Nanobody mutants against a bacterial Hpt domain-containing protein

The target was a bacterial Hpt domain-containing protein: MAYDPGTLEAALSAAVGSDLALIAELRRAFMESAERQLDLLSRARCDANWTMAALKLKGLCASFGVNSVMDLADEALESAPGDPVILRRIRDAIALVEGETRD

The starting binder was this nanobody: EVQLVESGGGLVQPGGSLTLSCAASGFVSGLDVMAWYRQAPGKKRELVAWITRGGSTSYMDSVKGRFTISRDNAKNSVYLQMNSLRAEDTAVYYCARFVMDQARGYFEVHWGQGTLVTVSS

Modelled complex:
Amino acid sequence: MAYDPGTLEAALSAAVGSDLALIAELRRAFMESAERQLDLLSRARCDANWTMAALKLKGLCASFGVNSVMDLADEALESAPGDPVILRRIRDAIALVEGETRD
Amino acid sequence: EVQLVESGGGLVQPGGSLTLSCAASGFVSGLDVMAWYRQAPGKKRELVAWITRGGSTSYMDSVKGRFTISRDNAKNSVYLQMNSLRAEDTAVYYCARFVMDQARGYFEVHWGQGTLVTVSS
């Protein structure tokens, strides 16, 4: 699946209009939530906690069509809890989203 | 279940005032931004003002100094005080609530039914 670097800002603009301050506020809240779910995922010690964090990250990303991270969260659901490869890929994908339209 | 109920619309003369109210229901444990939008006949819906849970506000340029958004977090309500109304303010006004529930990991936008404001001489 090809990376789609403008999806979050486009989805926010479609949802709330072109007000840059509001888009920035919502973008900040999205990034904070995504980073929190990644942190929970990285700390998960059992299948239940791993699955819950992956599902929450997937749902968050699905809400905005952030397919790159959403697809990786899906892969995490089929990975062993703590899988360092999928965690690294998710972290990298979130970092790319953060850099797309930051200020 | 989150629901939004608007009230306060009506007919006023140019230069007049109205206060719109919007009552929201439902608890949110994260981002909670409330906003007013408006849509005039034949035009796209436009953002009028928004307010965060912490009280930060923003306004579209054409309403600055005339409209004031405020909220009462205890009542889960948002208000739009509209002063010095002009004919171009005529529109259906919609309350919106943007929530990002960290416990559930999702983002939602909720809309009210709209309340008509008519500014006519």
């Amino acid at each position: 699946m090809a990376y789609d670097p403008g999806t979050l800002e486009a989805a926010l603009s479609a949802a709330v209009g072109s007000d840059l301050a509001l888009i920035a506020e919502l973008r900040r809240a999205f990034m904070e939530s995504a980073e929190r779910q990644l942190d929970l995922l990285s700390r998960a010690r059992c299948d239940a906690n791993w699955t819950m964090a992956a599902l929450k990250l997937k749902g968050l990303c699905a809400s905005f069509g952030v397919n790159s991270v959403m697809d990786l969260a899906d892969e995490a659901l089929e990975s062993a809890p703590g899988d360092p490869v999928i965690l690294r890929r998710i972290r990298d994908a979130i970092a790319l989203v953060e850099g797309e339209t930051r200020d | 279940e989150v629901q939004l109920v608007e009230s306060g619309g009506g007919l006023v003369q140019p230069g007049g005032s109205l206060t719109l109210s919007c009552a929201a229901s439902g608890f949110v444990s994260g981002l909670d931004v409330m906003a007013w939008y408006r849509q005039a006949p034949g035009k796209k819906r436009e953002l009028v003002a928004w307010i965060t849970r912490g009280g930060s506000t923003s306004y579209m340029d054409s309403v600055k100094g005339r409209f004031t958004i405020s909220r009462d977090n205890a009542k889960n309500s948002v208000y739009l005080q509209m002063n010095s109304l002009r004919a171009e303010d005529t529109a259906v006004y919609y309350c919106a609530r943007f929530v990002m529930d960290q416990a559930r990991g999702y983002f939602e936008v909720h809309w009210g039914q709209g309340t008509l404001v008519t500014v006519s001489s």

All structures and effects on binding below are a prediction model's best guesses, not measurements.

1. F107L replaced a phenylalanine in the binder's CDR3 loop that rested against target L26 and F64. Modelled with the target, the mutant seemed a weaker binder and was dropped. It could not be placed reliably, perhaps because leucine filled this hydrophobic site less well than a ring.

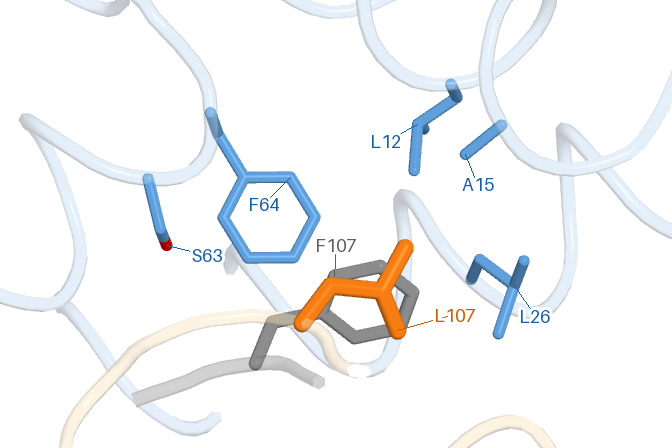
F107L, with the old side chain in gray, the new one in orange, and target L12, A15, L26, S63 and F64 in blue. The close-ups each come from a single predicted structure, whose polar contacts are dashed; the discussion ignores those that don't recur across predictions.

2. A103W/G105Q changed two CDR3 residues whose backbones hydrogen-bonded to target K56 and L60, respectively. Predicted affinity was higher, and this became the parent sequence. W103 kept the K56 bond, Q105 bonded to target S33, and binder Y106 and F107 gained contact with target S63, although binder Q102 lost its bond to target R36. Neither mutation could be credited alone.

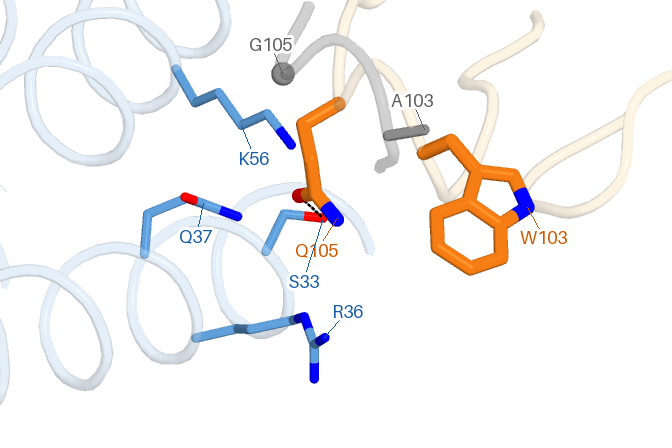
A103W/G105Q beside target S33, R36, Q37 and K56.

3. Q105L exchanged the glutamine bonded to target S33 for a nonpolar side chain. Given this mutation, the nanobody was expected to bind far better, and it was carried forward. L105 lay against target Q37 and K56 and made a backbone hydrogen bond with L60. Leucine probably suited the carbon-rich stems of those polar side chains.

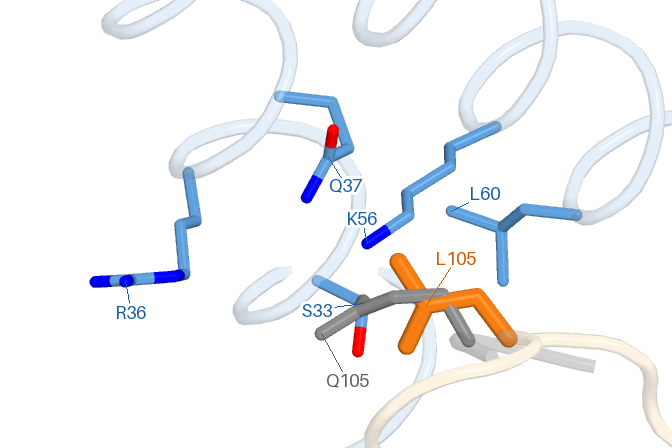
Q105L with target S33, R36, Q37, K56 and L60.

4. W103G/L105G removed two CDR3 side chains where the binder met target Q37, K56 and L60. The modelled interaction lost much of the parent sequence's strength. G103 kept the backbone bond to K56, but G105 only grazed K56 and L60, and binder Y106 and F107 stopped packing against target S63. Lost packing and a floppier loop may both have contributed.

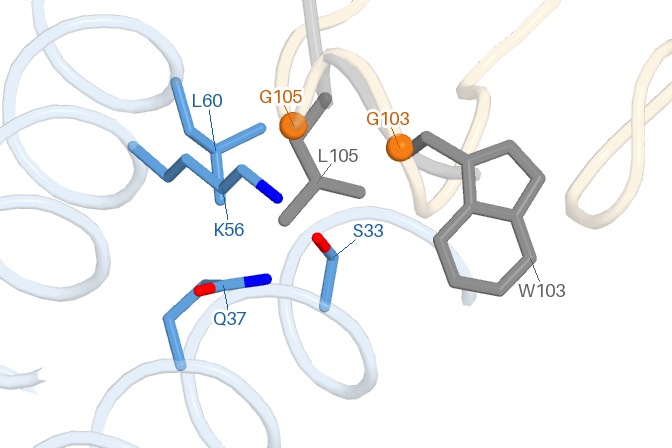
W103G/L105G near target S33, Q37, K56 and L60.

5. F107V shrank the CDR3 residue that now touched target L26, S63 and F64 and hydrogen-bonded to S63 through its backbone. The predicted interaction was greatly weakened. No dependable binding arrangement emerged, and valine was plausibly too small to cover the same surface.

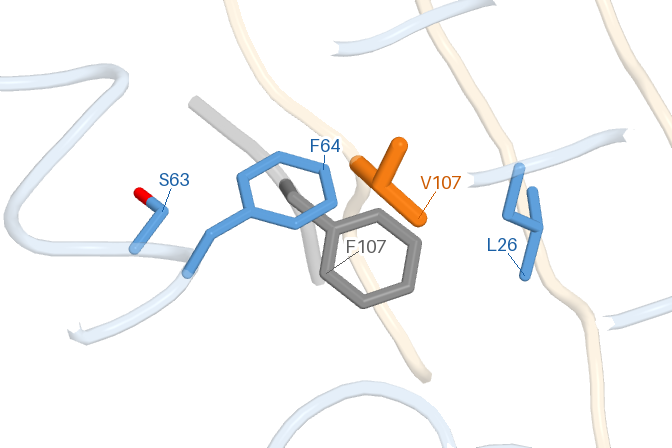
F107V with target L26, S63 and F64.

6. Y106I replaced a CDR3 tyrosine lying against target G59 and S63. The mutation favored binding in the model and joined the parent sequence. I106 kept only the G59 contact, and binder L105 no longer packed against target K56. A compact side chain may sit better on the helix at G59, but the contacts did not explain the gain.

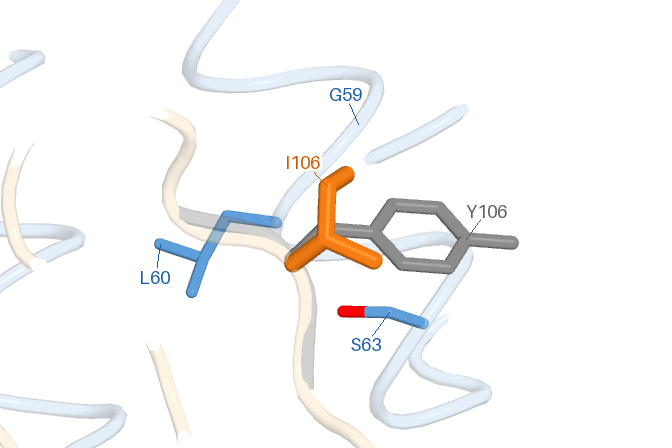
Y106I beside target G59, L60 and S63.

7. F107L, this time next to I106, again replaced the ring touching target L26, S63 and F64. In the modelled complex, the mutant appeared to be a far weaker binder. L107 retained the backbone bond to S63 and the F64 contact but missed L26, while binder Y37 lost its packing against target V16. Spanning L26 and F64 apparently took the longer ring.

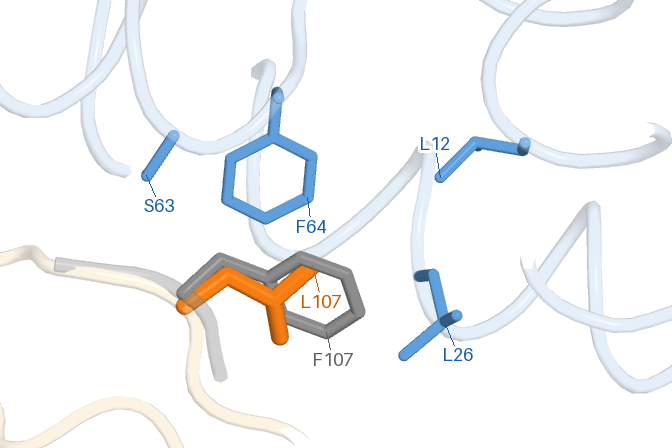
F107L with target L12, L26, S63 and F64.

8. W50K put lysine in place of the CDR2 tryptophan covering target A21, L22 and E25. Computed affinity was far lower than the parent sequence's. K50 touched only L22. Despite the acidic target residues nearby, a flexible, positive side chain seemed a poor substitute for a broad ring.

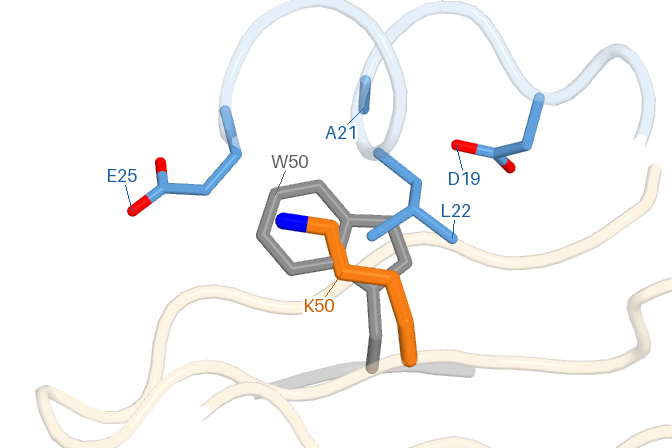
W50K near target D19, A21, L22 and E25.

9. W50G/L105G stripped away both the tryptophan on target A21, L22 and E25 and the leucine on target Q37 and L60. With these mutations, the nanobody was predicted to bind far worse. The model found no convincing placement, presumably because two separate patches had lost their packing at once.

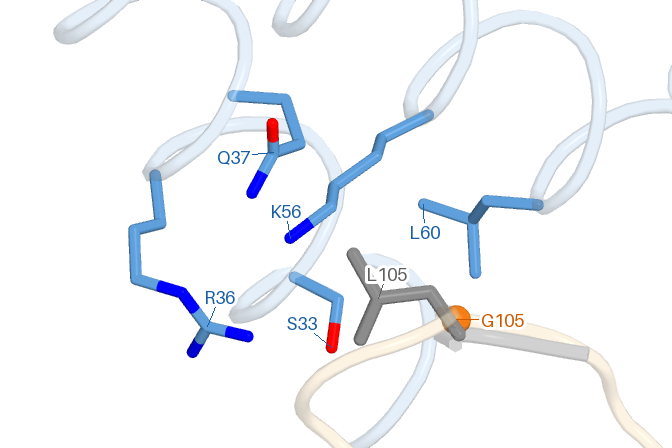
L105G from the double mutant, laid onto the parent sequence's pose, with target S33, R36, Q37, K56 and L60.

10. F107I swapped the CDR3 ring on target L26, S63 and F64 for a branched hydrophobic side chain. The computed interaction lost a great deal of strength, and the binder's position was uncertain. Taken with leucine and valine, this suggested that hydrophobicity was not enough without phenylalanine's size and flat shape.

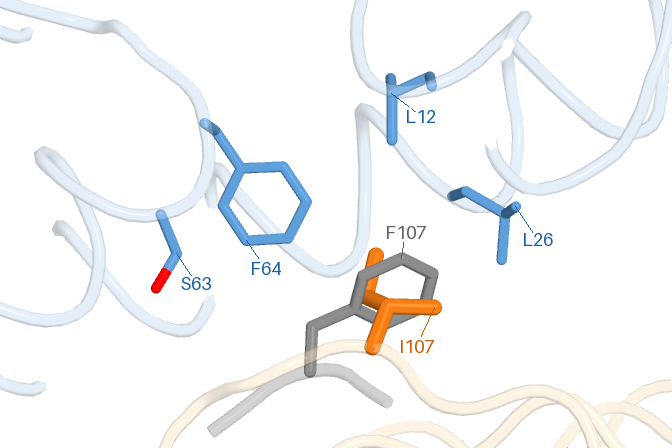
F107I beside target L12, L26, S63 and F64.

11. L105S put a small polar residue where the CDR3 leucine met target Q37 and L60. In this mutant, the modelled interaction was weakened. S105 merely brushed those residues and their neighbors, though binder M100 gained contact with target S33. Serine probably lacked the bulk to bury this surface.

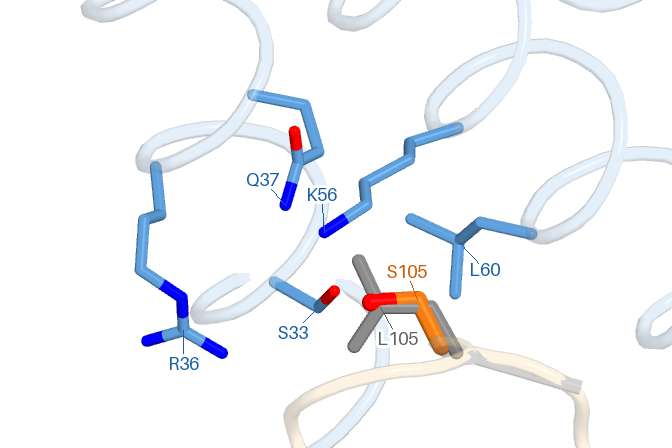
L105S with target S33, R36, Q37, K56 and L60.

12. L105F/F107I added a ring at the position touching target Q37 and L60 and removed the one on target L26, S63 and F64. The pair strongly disfavored predicted binding and yielded no trustworthy pose. F107I had fared similarly alone, so little could be inferred about phenylalanine at 105.

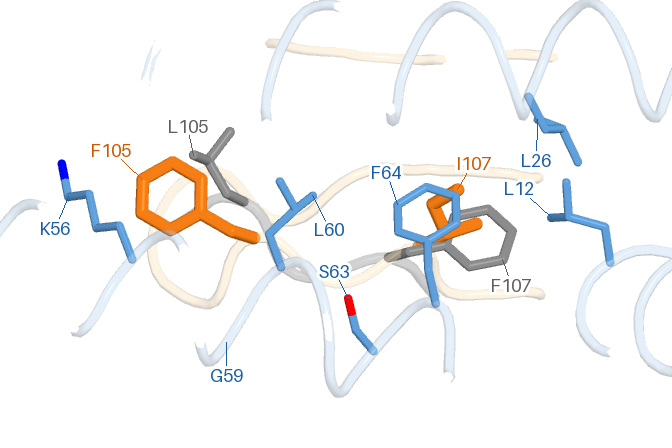
L105F/F107I laid onto the parent sequence's pose, with target L12, L26, K56, G59, L60, S63 and F64.

13. L31F/L105I altered the CDR1 leucine on target L26 and A29 and the CDR3 leucine on target Q37 and L60. As modelled, the mutant looked a much weaker binder. Both positions kept their partners, with F31 adding target E25 and I105 adding target K56. However, binder L47 parted from target L22, and binder M100 from target L60. The new shapes may have disturbed the wider fit, though neither mutation was tested alone.

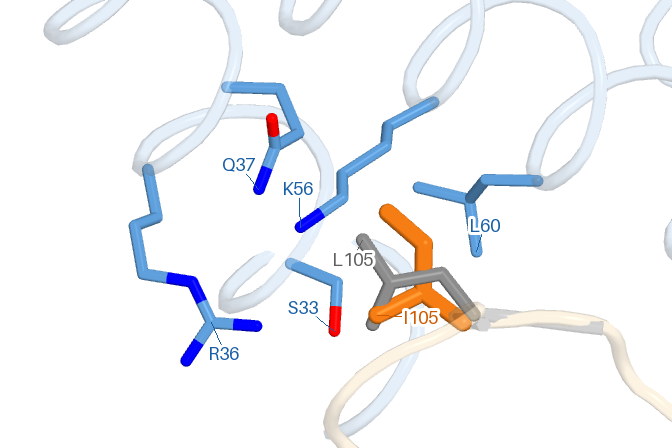
L105I from the double mutant, with target S33, R36, Q37, K56 and L60.

14. F98Y added a hydroxyl to the CDR3 ring resting on target V16 and L22. Predicted affinity was similar, and the parent sequence stayed as it was. Y98 kept both contacts, reached target L26 and hydrogen-bonded to the backbone of target A15. Binder Y37 lost its packing against V16, which may have offset those gains.

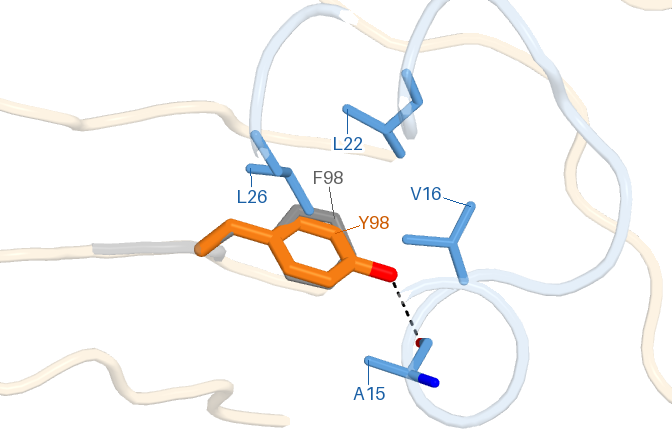
F98Y among target A15, V16, L22 and L26.

15. L31V shortened the CDR1 side chain touching target L26 and A29. A nanobody carrying it was expected to bind worse. V31 hardly reached either residue, while binder W50 lost contact with target E25 and binder M100 with target L60. Leucine's extra length likely helped seat this part of the interface.

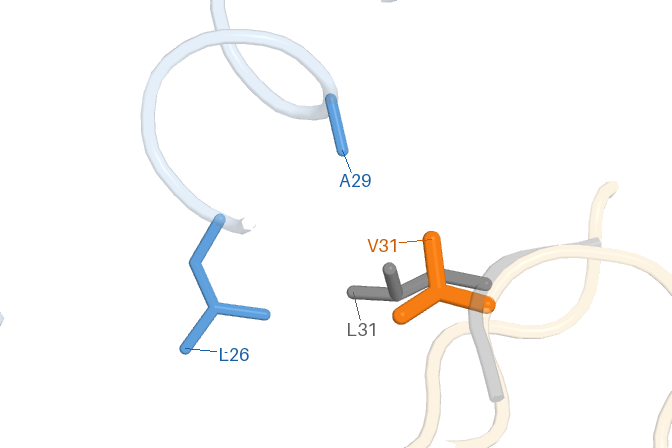
L31V beside target L26 and A29.

16. W50H put a smaller, more polar ring at the CDR2 position covering target A21, L22 and E25. The predicted interaction fell far short of the parent sequence's strength. H50 hydrogen-bonded to target D19 and touched L22, but the binder shifted, and its framework residue Y37 moved its hydrogen bond from the backbone of target V16 to that of A15. The new bond apparently could not replace tryptophan's broad coverage.

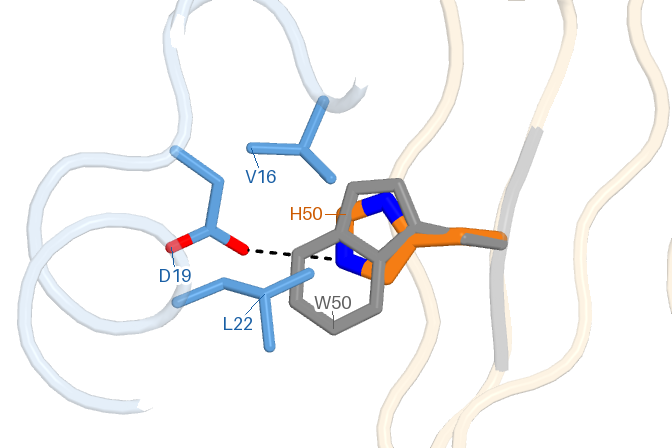
W50H, with the old binder laid onto the new pose, near target V16, D19 and L22.

17. F98W enlarged the CDR3 ring on target V16 and L22. The computed interaction was sharply weakened. W98 touched target A15, V16 and L26 but left L22, as did binder L47. Binder V33 picked up L22, and binder W50 traded its contact with target E25 for a hydrogen bond to D19. Since tyrosine was tolerated, the double ring was probably too bulky.

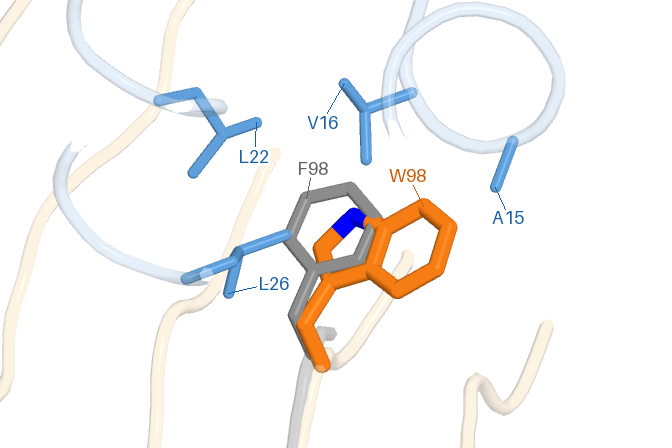
F98W among target A15, V16, L22 and L26.

The best design overall was mutant 6, carrying A103W/G105L/Y106I. It had a confidently modelled interface and was predicted to bind far better than the starting nanobody.

Its sequence was: EVQLVESGGGLVQPGGSLTLSCAASGFVSGLDVMAWYRQAPGKKRELVAWITRGGSTSYMDSVKGRFTISRDNAKNSVYLQMNSLRAEDTAVYYCARFVMDQWRLIFEVHWGQGTLVTVSS

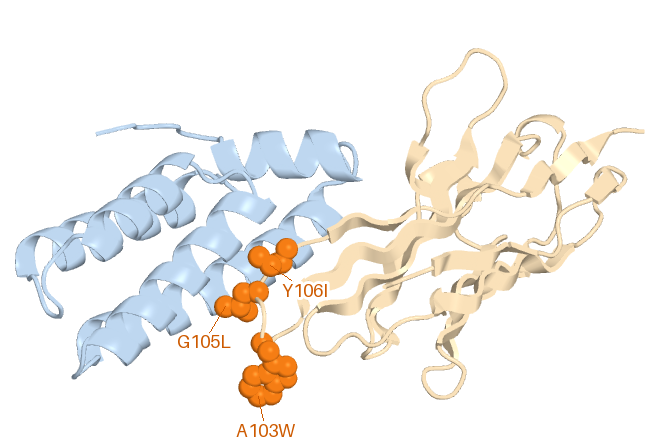
The whole final complex, with the target in pale blue, the binder in pale orange, and the side chains changed by A103W/G105L/Y106I as orange spheres.

Against this target, the predictions favored closely fitted hydrophobic side chains laid across its helices. The binder did best with phenylalanine at 107 spanning target L26 and F64, tryptophan at 50 covering target A21, L22 and E25, and leucine at 105 against target Q37 and L60. Leucine at 31 suited target L26 and A29, either phenylalanine or tyrosine at 98 suited target V16 and L22, and isoleucine was preferred to tyrosine at 106, over target G59. Binder W103 was retained, but its own contribution was never isolated.

The predictions argued against aliphatic residues at 107, lysine or histidine at 50, very small side chains at 105, valine at 31 and tryptophan at 98. New hydrogen bonds at 50 and 98 brought no predicted gain, so the model seemed to reward a snug fit more than added polar contacts.